Target, a DUF309 domain-containing protein from Cystobacterineae: MSEQRGIAGDTDADFLTAVEAATWPGERFRHREHLRLAWLCLRAEGFERGLSRLRGLIRGYAMALGATGKYHETMTRGWAELVQGAMDAAPGSESLDALLEASPELADARLLASHYQKATLDSAEARAGWVAPDLKPLRQGREVR

Starting design, a 63-residue minibinder: MKILTDREELAKYASPEELAELREVQRRFNASGGSEAEEDAVYEVADRLGLDAQYYIYMSPLD

Structure prediction before any mutation:
């Protein structure tokens, strides 16, 4: 049984509100929560507007927790690209769990890194801005190289 | 918290024993397919070492 301990019974609206207000506990913000946030933003507003909101939420949350220097633009957008690709492949998914069931590879936090040479993803350029993958595309037909 | 992306820099920062501990929890996390319990273990070890846990969840300078 893998039920997450912490904020039991929360809705997606409660999760978003807590992230925006930085009241979601940092120790409960792991990979699944990153995926949840990305999925909610993208499904509500589409890729471009959703990514813009996601970027703002992650930066604001990190700032409130004293972790501003951890922000990584290429990782933020890279995960959004992967989540969007999974949404496109399973357009009937109505929950994060349904999306993850259809695309279980998203649960592997190392998935994004497999699309990049390590030096590329570790670079200051990739942290500060978008760098396209150099090993394999994140999703078909949407990447700018 | 420190984000150390260079293997040589990390080896100067932490003992071989500490690095082995971090590598082991990373390995277990990866083998579990990203289980929450093993993710928490990576965070616990990295936090104890003063390292940014998120980096070792998403990237692996020790592999």
């Amino acid at each position: 049984m893998s039920e997450q301990r912490g904020i039991a019974g929360d809705t997606d609206a409660d999760f978003l509100t807590a992230v925006e207000a930085a009241t979601w506990p940092g120790e409960r913000f792991r990979h699944r929560e990153h995926l949840r946030l990305a999925w909610l933003c993208l499904r509500a507003e589409g890729f471009e507007r959703g990514l813009s909101r996601l970027r703002g939420l992650i930066r604001g949350y990190a700032m409130a927790l004293g972790a501003t220097g951890k922000y990584h633009e290429t990782m933020t957008r890279g995960w959004a690209e992967l989540v969007q690709g999974a949404m496109d492949a399973a357009p009937g998914s109505e929950s994060l769990d349904a999306l993850l069931e259809a695309s279980p590879e998203l649960a592997d936090a190392r998935l994004l890194a497999s699309h990049y040479q390590k030096a590329t993803l570790d670079s200051a350029e990739a942290r500060a801005g978008w760098v396209a993958p150099d090993l394999k595309p994140l999703r078909q037909g949407r990447e700018v190289r | 918290m420190k984000i150390l992306t260079d293997r040589e820099e990390l080896a100067k920062y932490a003992s071989p024993e500490e690095l082995a501990e971090l590598r082991e929890v990373q390995r277990r996390f990866n083998a579990s397919g990203g289980s929450e319990a093993e993710e928490d273990a990576v965070y616990e070890v990295a936090d104890r070492l003063g390292l940014d846990a998120q980096y070792y969840i998403y990237m692996s300078p020790l592999d």

The site combines a largely nonpolar patch with several charged side chains. Binder Tyr58, in helix 4, lies against target His31, Met75, Trp79 and Ala109. Binder Asp40, Asp52 and Asp63 form salt bridges with target Arg30, Lys70 and Arg110, respectively, while binder Tyr55 and Met59 meet the target helix carrying Leu121 and Asp122.

All structures and outcomes here are computed, and none has experimental confirmation. Mutations are in the binder, and each mutant is compared with its parent, the best design up to that point.

The Ala53Gly+Ile57Leu mutant is predicted to perform far better than the starting design and becomes the parent. Both positions lie in helix 4. Ile57 only grazes target Ala109 and Arg110, whereas Leu57 rests against Ala109, and binder Tyr58 gains a backbone hydrogen bond to target Arg110. Residue 53 makes no stable contact in either form. Leucine, branching farther from the backbone, may fit better here, although the two mutations are not separated.

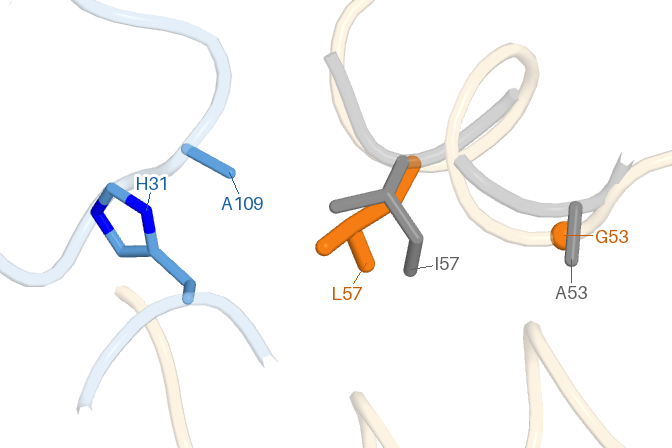
Ile57Leu and Ala53Gly, with old side chains in gray, new ones in orange, and target His31 and Ala109 in blue. Each close-up shows one of several predicted models, with close polar atoms joined by dashes; the text goes by what most predictions agree on, which may be fewer bonds.

The binder bearing Ala14Leu+Gln26Asp+Leu51Ile falls far below the parent in the prediction and cannot be placed reliably on the target. None of the replaced residues, Gln26 in helix 2 or the other two in loops, has a stable target contact, so the contacts do not explain the loss.

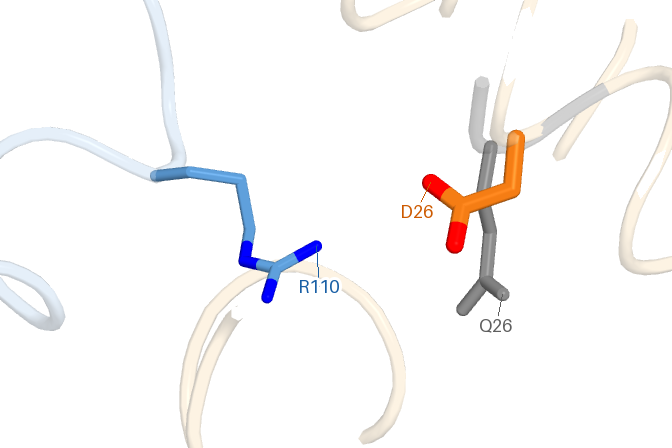
Gln26Asp, overlaid on the parent's pose, with target Arg110.

Gln26Asp+Leu51Ile is expected to associate about as readily as the parent, which is retained. Asp26 forms a salt bridge with target Arg110, and Ile51 stays off the interface. Binder Asp63 loses its own bridge to that arginine and binder Phe29 leaves target Ala109, so gains and losses may cancel. Comparison with the preceding mutant suggests that Ala14Leu is harmful in that particular combination.

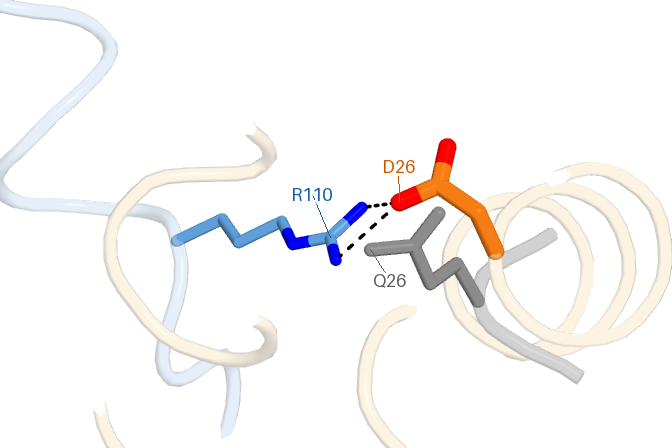
Gln26Asp with target Arg110.

Gly33Leu+Tyr58Leu+Pro61Asp greatly weakens predicted binding, leaving the binder's position uncertain. Loop residues Gly33 and Pro61 only skim the target. Tyr58, however, covers the nonpolar patch and hydrogen-bonds to target His31, and leucine has neither its ring nor its hydroxyl. This loss is the likeliest cause, though it is not tested alone.

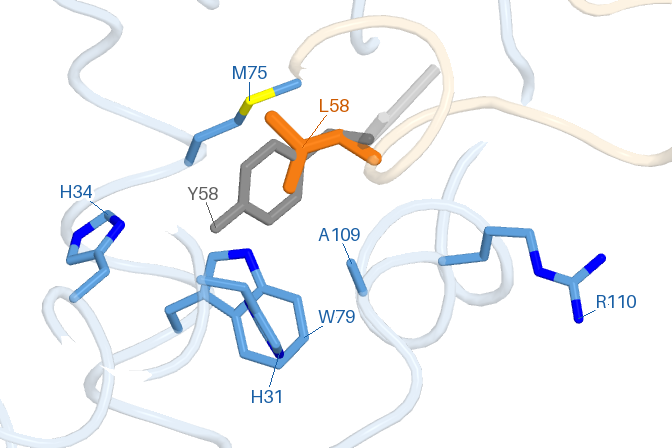
Tyr58Leu with target His31, His34, Met75, Trp79, Ala109 and Arg110.

The Gly33Arg mutant is predicted to bind more tightly than the parent and is carried forward. Gly33 brushes target Pro104, Ala107 and Asp108, and Arg33 merely brushes Ala107. The backbone hydrogen bond to target Arg110 shifts from binder Tyr58 to Leu57. No firm contact by Arg33 explains the gain, but longer-range attraction to target Asp108 may contribute.

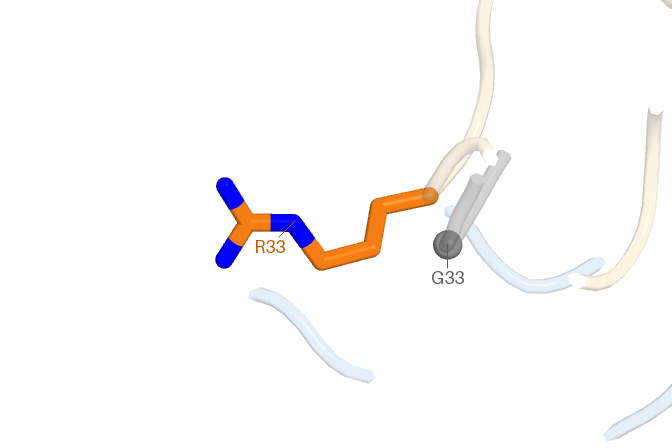
Gly33Arg, with no target residue near enough to be drawn.

In Ala14Leu+Gln26Asp+Asn30Gln, modelled recognition of the target is better, and this mutant becomes the parent. Helix 2 now gathers around target Arg110: binder Asp26 forms a salt bridge, Gln30 makes a hydrogen bond where Asn30 only packed, and Phe29 adds packing. Binder Asp63 gives up its bridge, while binder Tyr55 and Met59 gain contacts with target Lys118. Leu14 makes no stable contact and is tolerated in this combination. Joint engagement of the arginine plausibly accounts for the gain, but no single mutation can be credited.

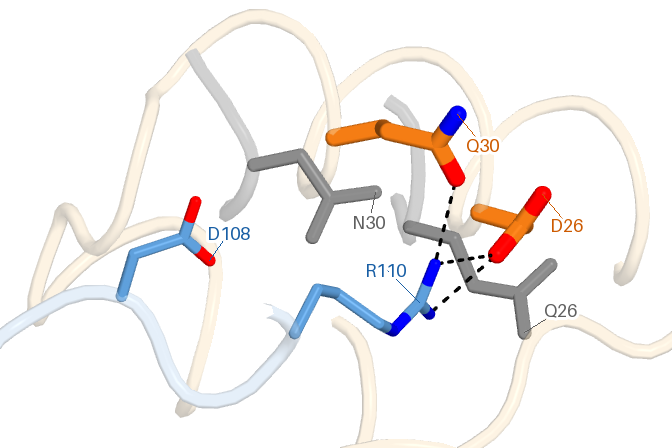
Asn30Gln and Gln26Asp with target Asp108 and Arg110.

Asp26Ser+Glu39Gln+Asp52Thr is predicted to perform far worse than the parent, with no dependable binding mode. It removes the carboxylates paired with target Arg110 and Lys70, along with that of Glu39 in helix 3, which hydrogen-bonds to the backbone of target His31. Reduced charge complementarity is a reasonable explanation, with each position's share unknown.

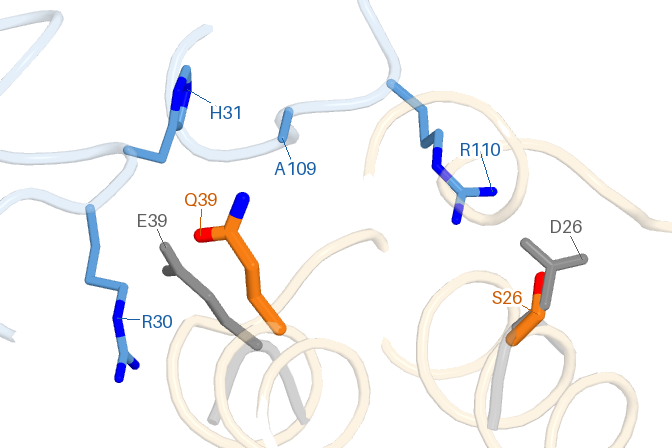
Glu39Gln and Asp26Ser, overlaid on the parent's pose, with target Arg30, His31, Ala109 and Arg110.

The binder bearing Asp26Lys+Leu57Ile underperforms the parent by a wide computed margin, and its placement is unresolved. Lysine puts a positive charge where aspartate paired with target Arg110, and isoleucine restores the side chain that earlier scarcely reached target Ala109. Either could be damaging.

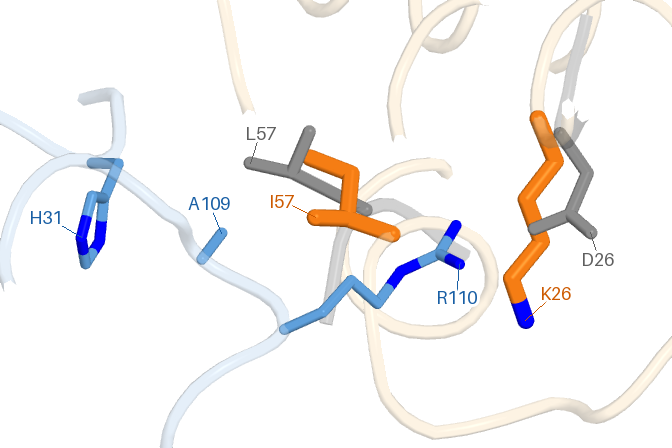
Leu57Ile and Asp26Lys, overlaid on the parent's pose, with target His31, Ala109 and Arg110.

Asp40Tyr is expected to associate far less readily than the parent. This helix 3 position exchanges a salt bridge with target Arg30 for packing against it. Among other shifts, binder Tyr55 trades hydrogen bonds with target Lys118 and Asp122 for bonding to target Arg127, and binder Phe29 leaves target Ala109. An aromatic ring appears to be a poor substitute for the charge pair.

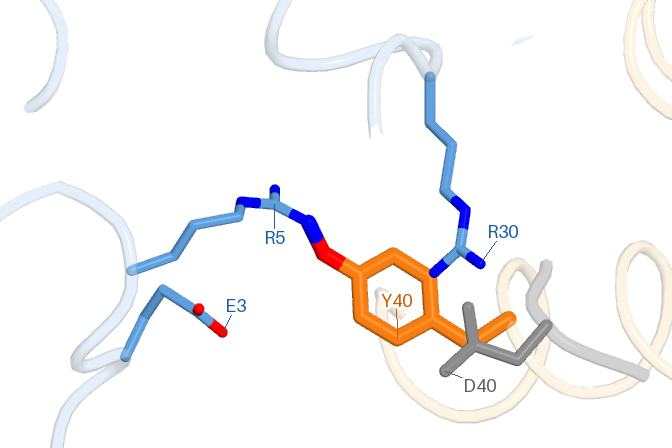
Asp40Tyr with target Glu3, Arg5 and Arg30.

Leu57Ser sharply weakens predicted binding and yields no reliable complex. Serine could still make the backbone hydrogen bond to target Arg110, so the loss probably reflects the missing nonpolar bulk against target Ala109, perhaps compounded by serine's lower helix propensity.

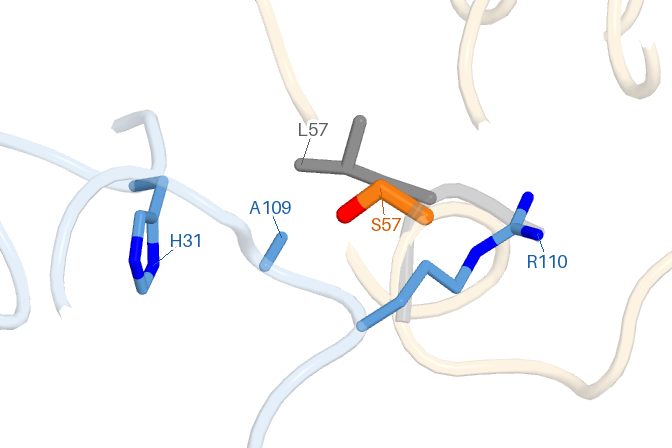
Leu57Ser, overlaid on the parent's pose, with target His31, Ala109 and Arg110.

The Ile3Thr+Asp26Glu mutant is predicted to bind far less tightly than the parent. Glu26 keeps the negative charge but loses the bridge to target Arg110, suggesting that side-chain length matters. Loop residue 3 loses a glancing contact with target Lys70, and nearby binder Thr5 releases target Lys118 and Asp122, so Ile3Thr may also contribute. Binder Tyr56 loses its backbone hydrogen bond to target Arg110 as well.

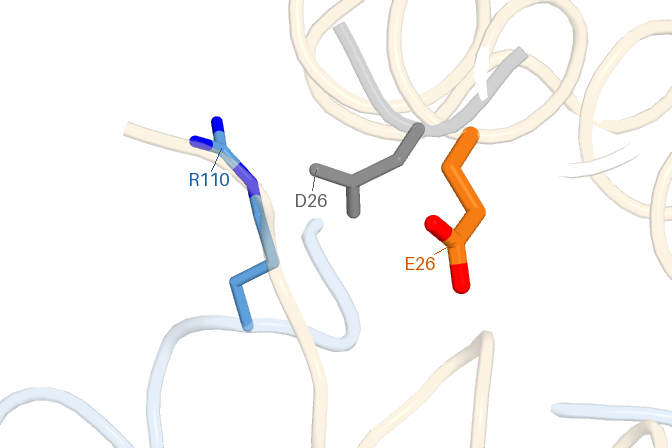
Asp26Glu with target Arg110.

In Asp26Arg, modelled recognition is far poorer, and no clear orientation emerges. This mutant isolates position 26. Replacing the acidic partner of target Arg110 with a bulky cation probably turns attraction into repulsion.

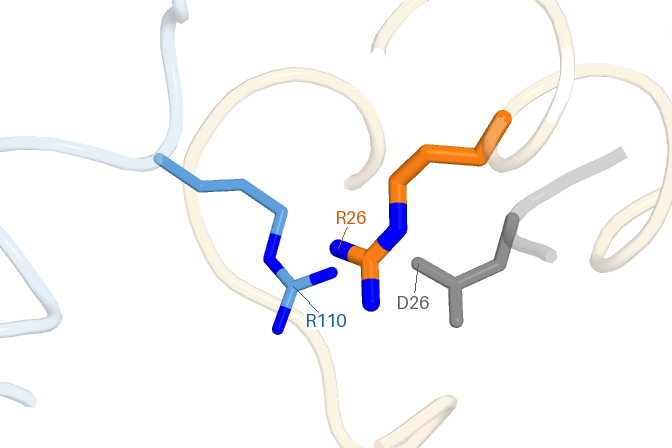
Asp26Arg with target Arg110.

Met59Gln+Asp63Glu is predicted to perform far worse than the parent and cannot be positioned with confidence. In the parent's C-terminal loop, Met59 lies against target Lys118 and Leu121, and Asp63 against the same lysine. Polar glutamine may suit that packing poorly, although an effect of the longer Glu63 cannot be excluded.

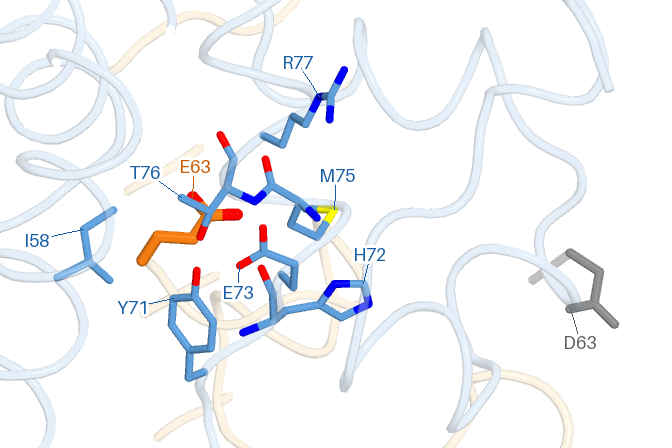
Asp63Glu, overlaid on the parent's pose, with target Ile58, Tyr71, His72, Glu73, Met75, Thr76 and Arg77.

The binder bearing Arg33Glu falls far short of the parent in the prediction, without a settled binding mode. The parent's Arg33 only grazes target Asp108, but glutamate would bring like charges together there, which may explain the sensitivity of so peripheral a position.

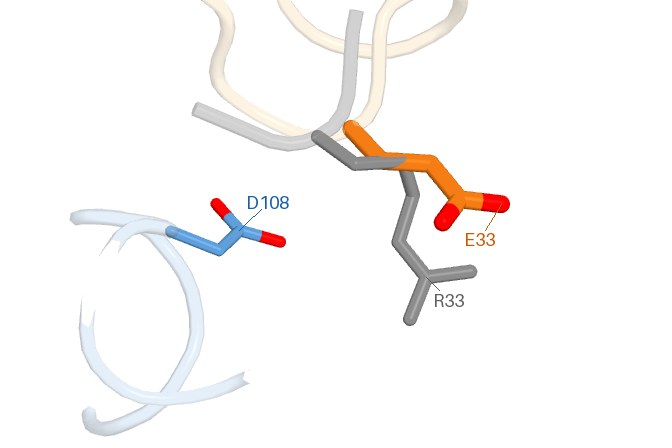
Arg33Glu, overlaid on the parent's pose, with target Asp108.

Glu39Arg+Leu57Glu is expected to associate much less readily than the parent. Residue 39 loses its hydrogen bond to the backbone of target His31 and now presses a positive charge against target Arg30. Glu57 bonds to that backbone instead and keeps the contacts with target Ala109 and Arg110, while binder Phe29 leaves target Ala109. Repulsion between the arginines and the cost of partly burying a carboxylate are both plausible causes.

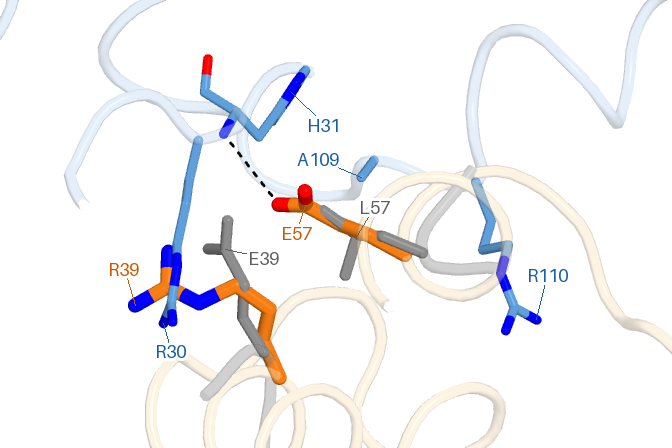
Leu57Glu and Glu39Arg with target Arg30, His31, Ala109 and Arg110.

Arg33Trp greatly weakens predicted binding and leaves the complex ill-defined. The slight contact of Arg33 with target Asp108 does not by itself explain this. Taken with the glycine and glutamate results, it suggests that positive charge helps here and that bulk cannot replace it.

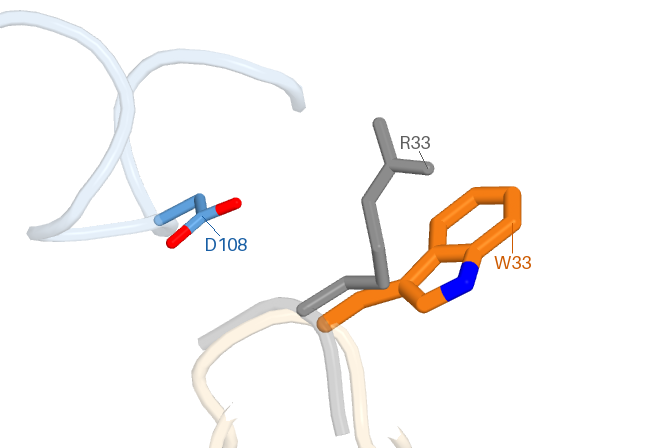
Arg33Trp, overlaid on the parent's pose, with target Asp108.

The best design carries Ala14Leu+Gln26Asp+Asn30Gln+Gly33Arg+Ala53Gly+Ile57Leu. Its interface is modelled with confidence, and it is predicted to perform far better than the starting design.

Final sequence: MKILTDREELAKYLSPEELAELREVDRRFQASRGSEAEEDAVYEVADRLGLDGQYYLYMSPLD

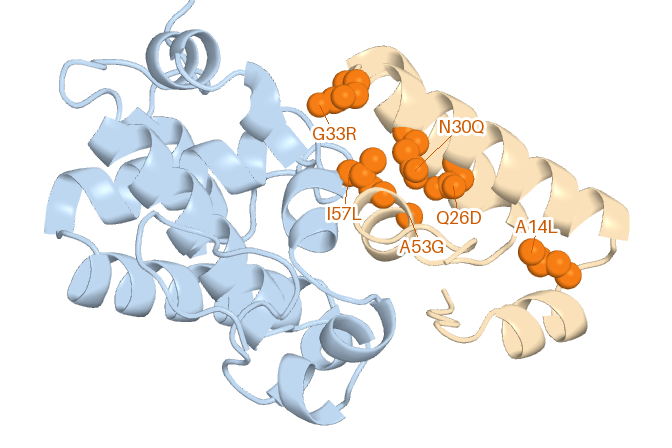
The final complex, with the target in pale blue, the binder in pale orange, and side chains that differ from the start as orange spheres.

Against this target, the predictions favor a nonpolar and aromatic center surrounded by matched charges. At the center, binder Leu57 meets target Ala109, binder Tyr58 covers target His31, Met75 and Trp79, and binder Met59 lies against target Lys118 and Leu121, with binder Tyr55 hydrogen-bonding to target Lys118 and Asp122. Around it, they favor aspartate at binder position 26, accompanied by Phe29 and Gln30, for target Arg110; aspartates at 40 and 52 for target Arg30 and Lys70; glutamate at 39 for the backbone of target His31; and arginine at 33 near target Asp108. Single mutations support the choices at 26, 33, 40 and 57, whereas the others rest on combined mutations or modelled contacts. The predictions disfavor positive charge facing the target's arginines, removal of the interface carboxylates, glutamate or tryptophan at 33, and a small polar residue at 57. Less certainly, they also disfavor lengthening Asp26 or replacing Tyr58 or Met59.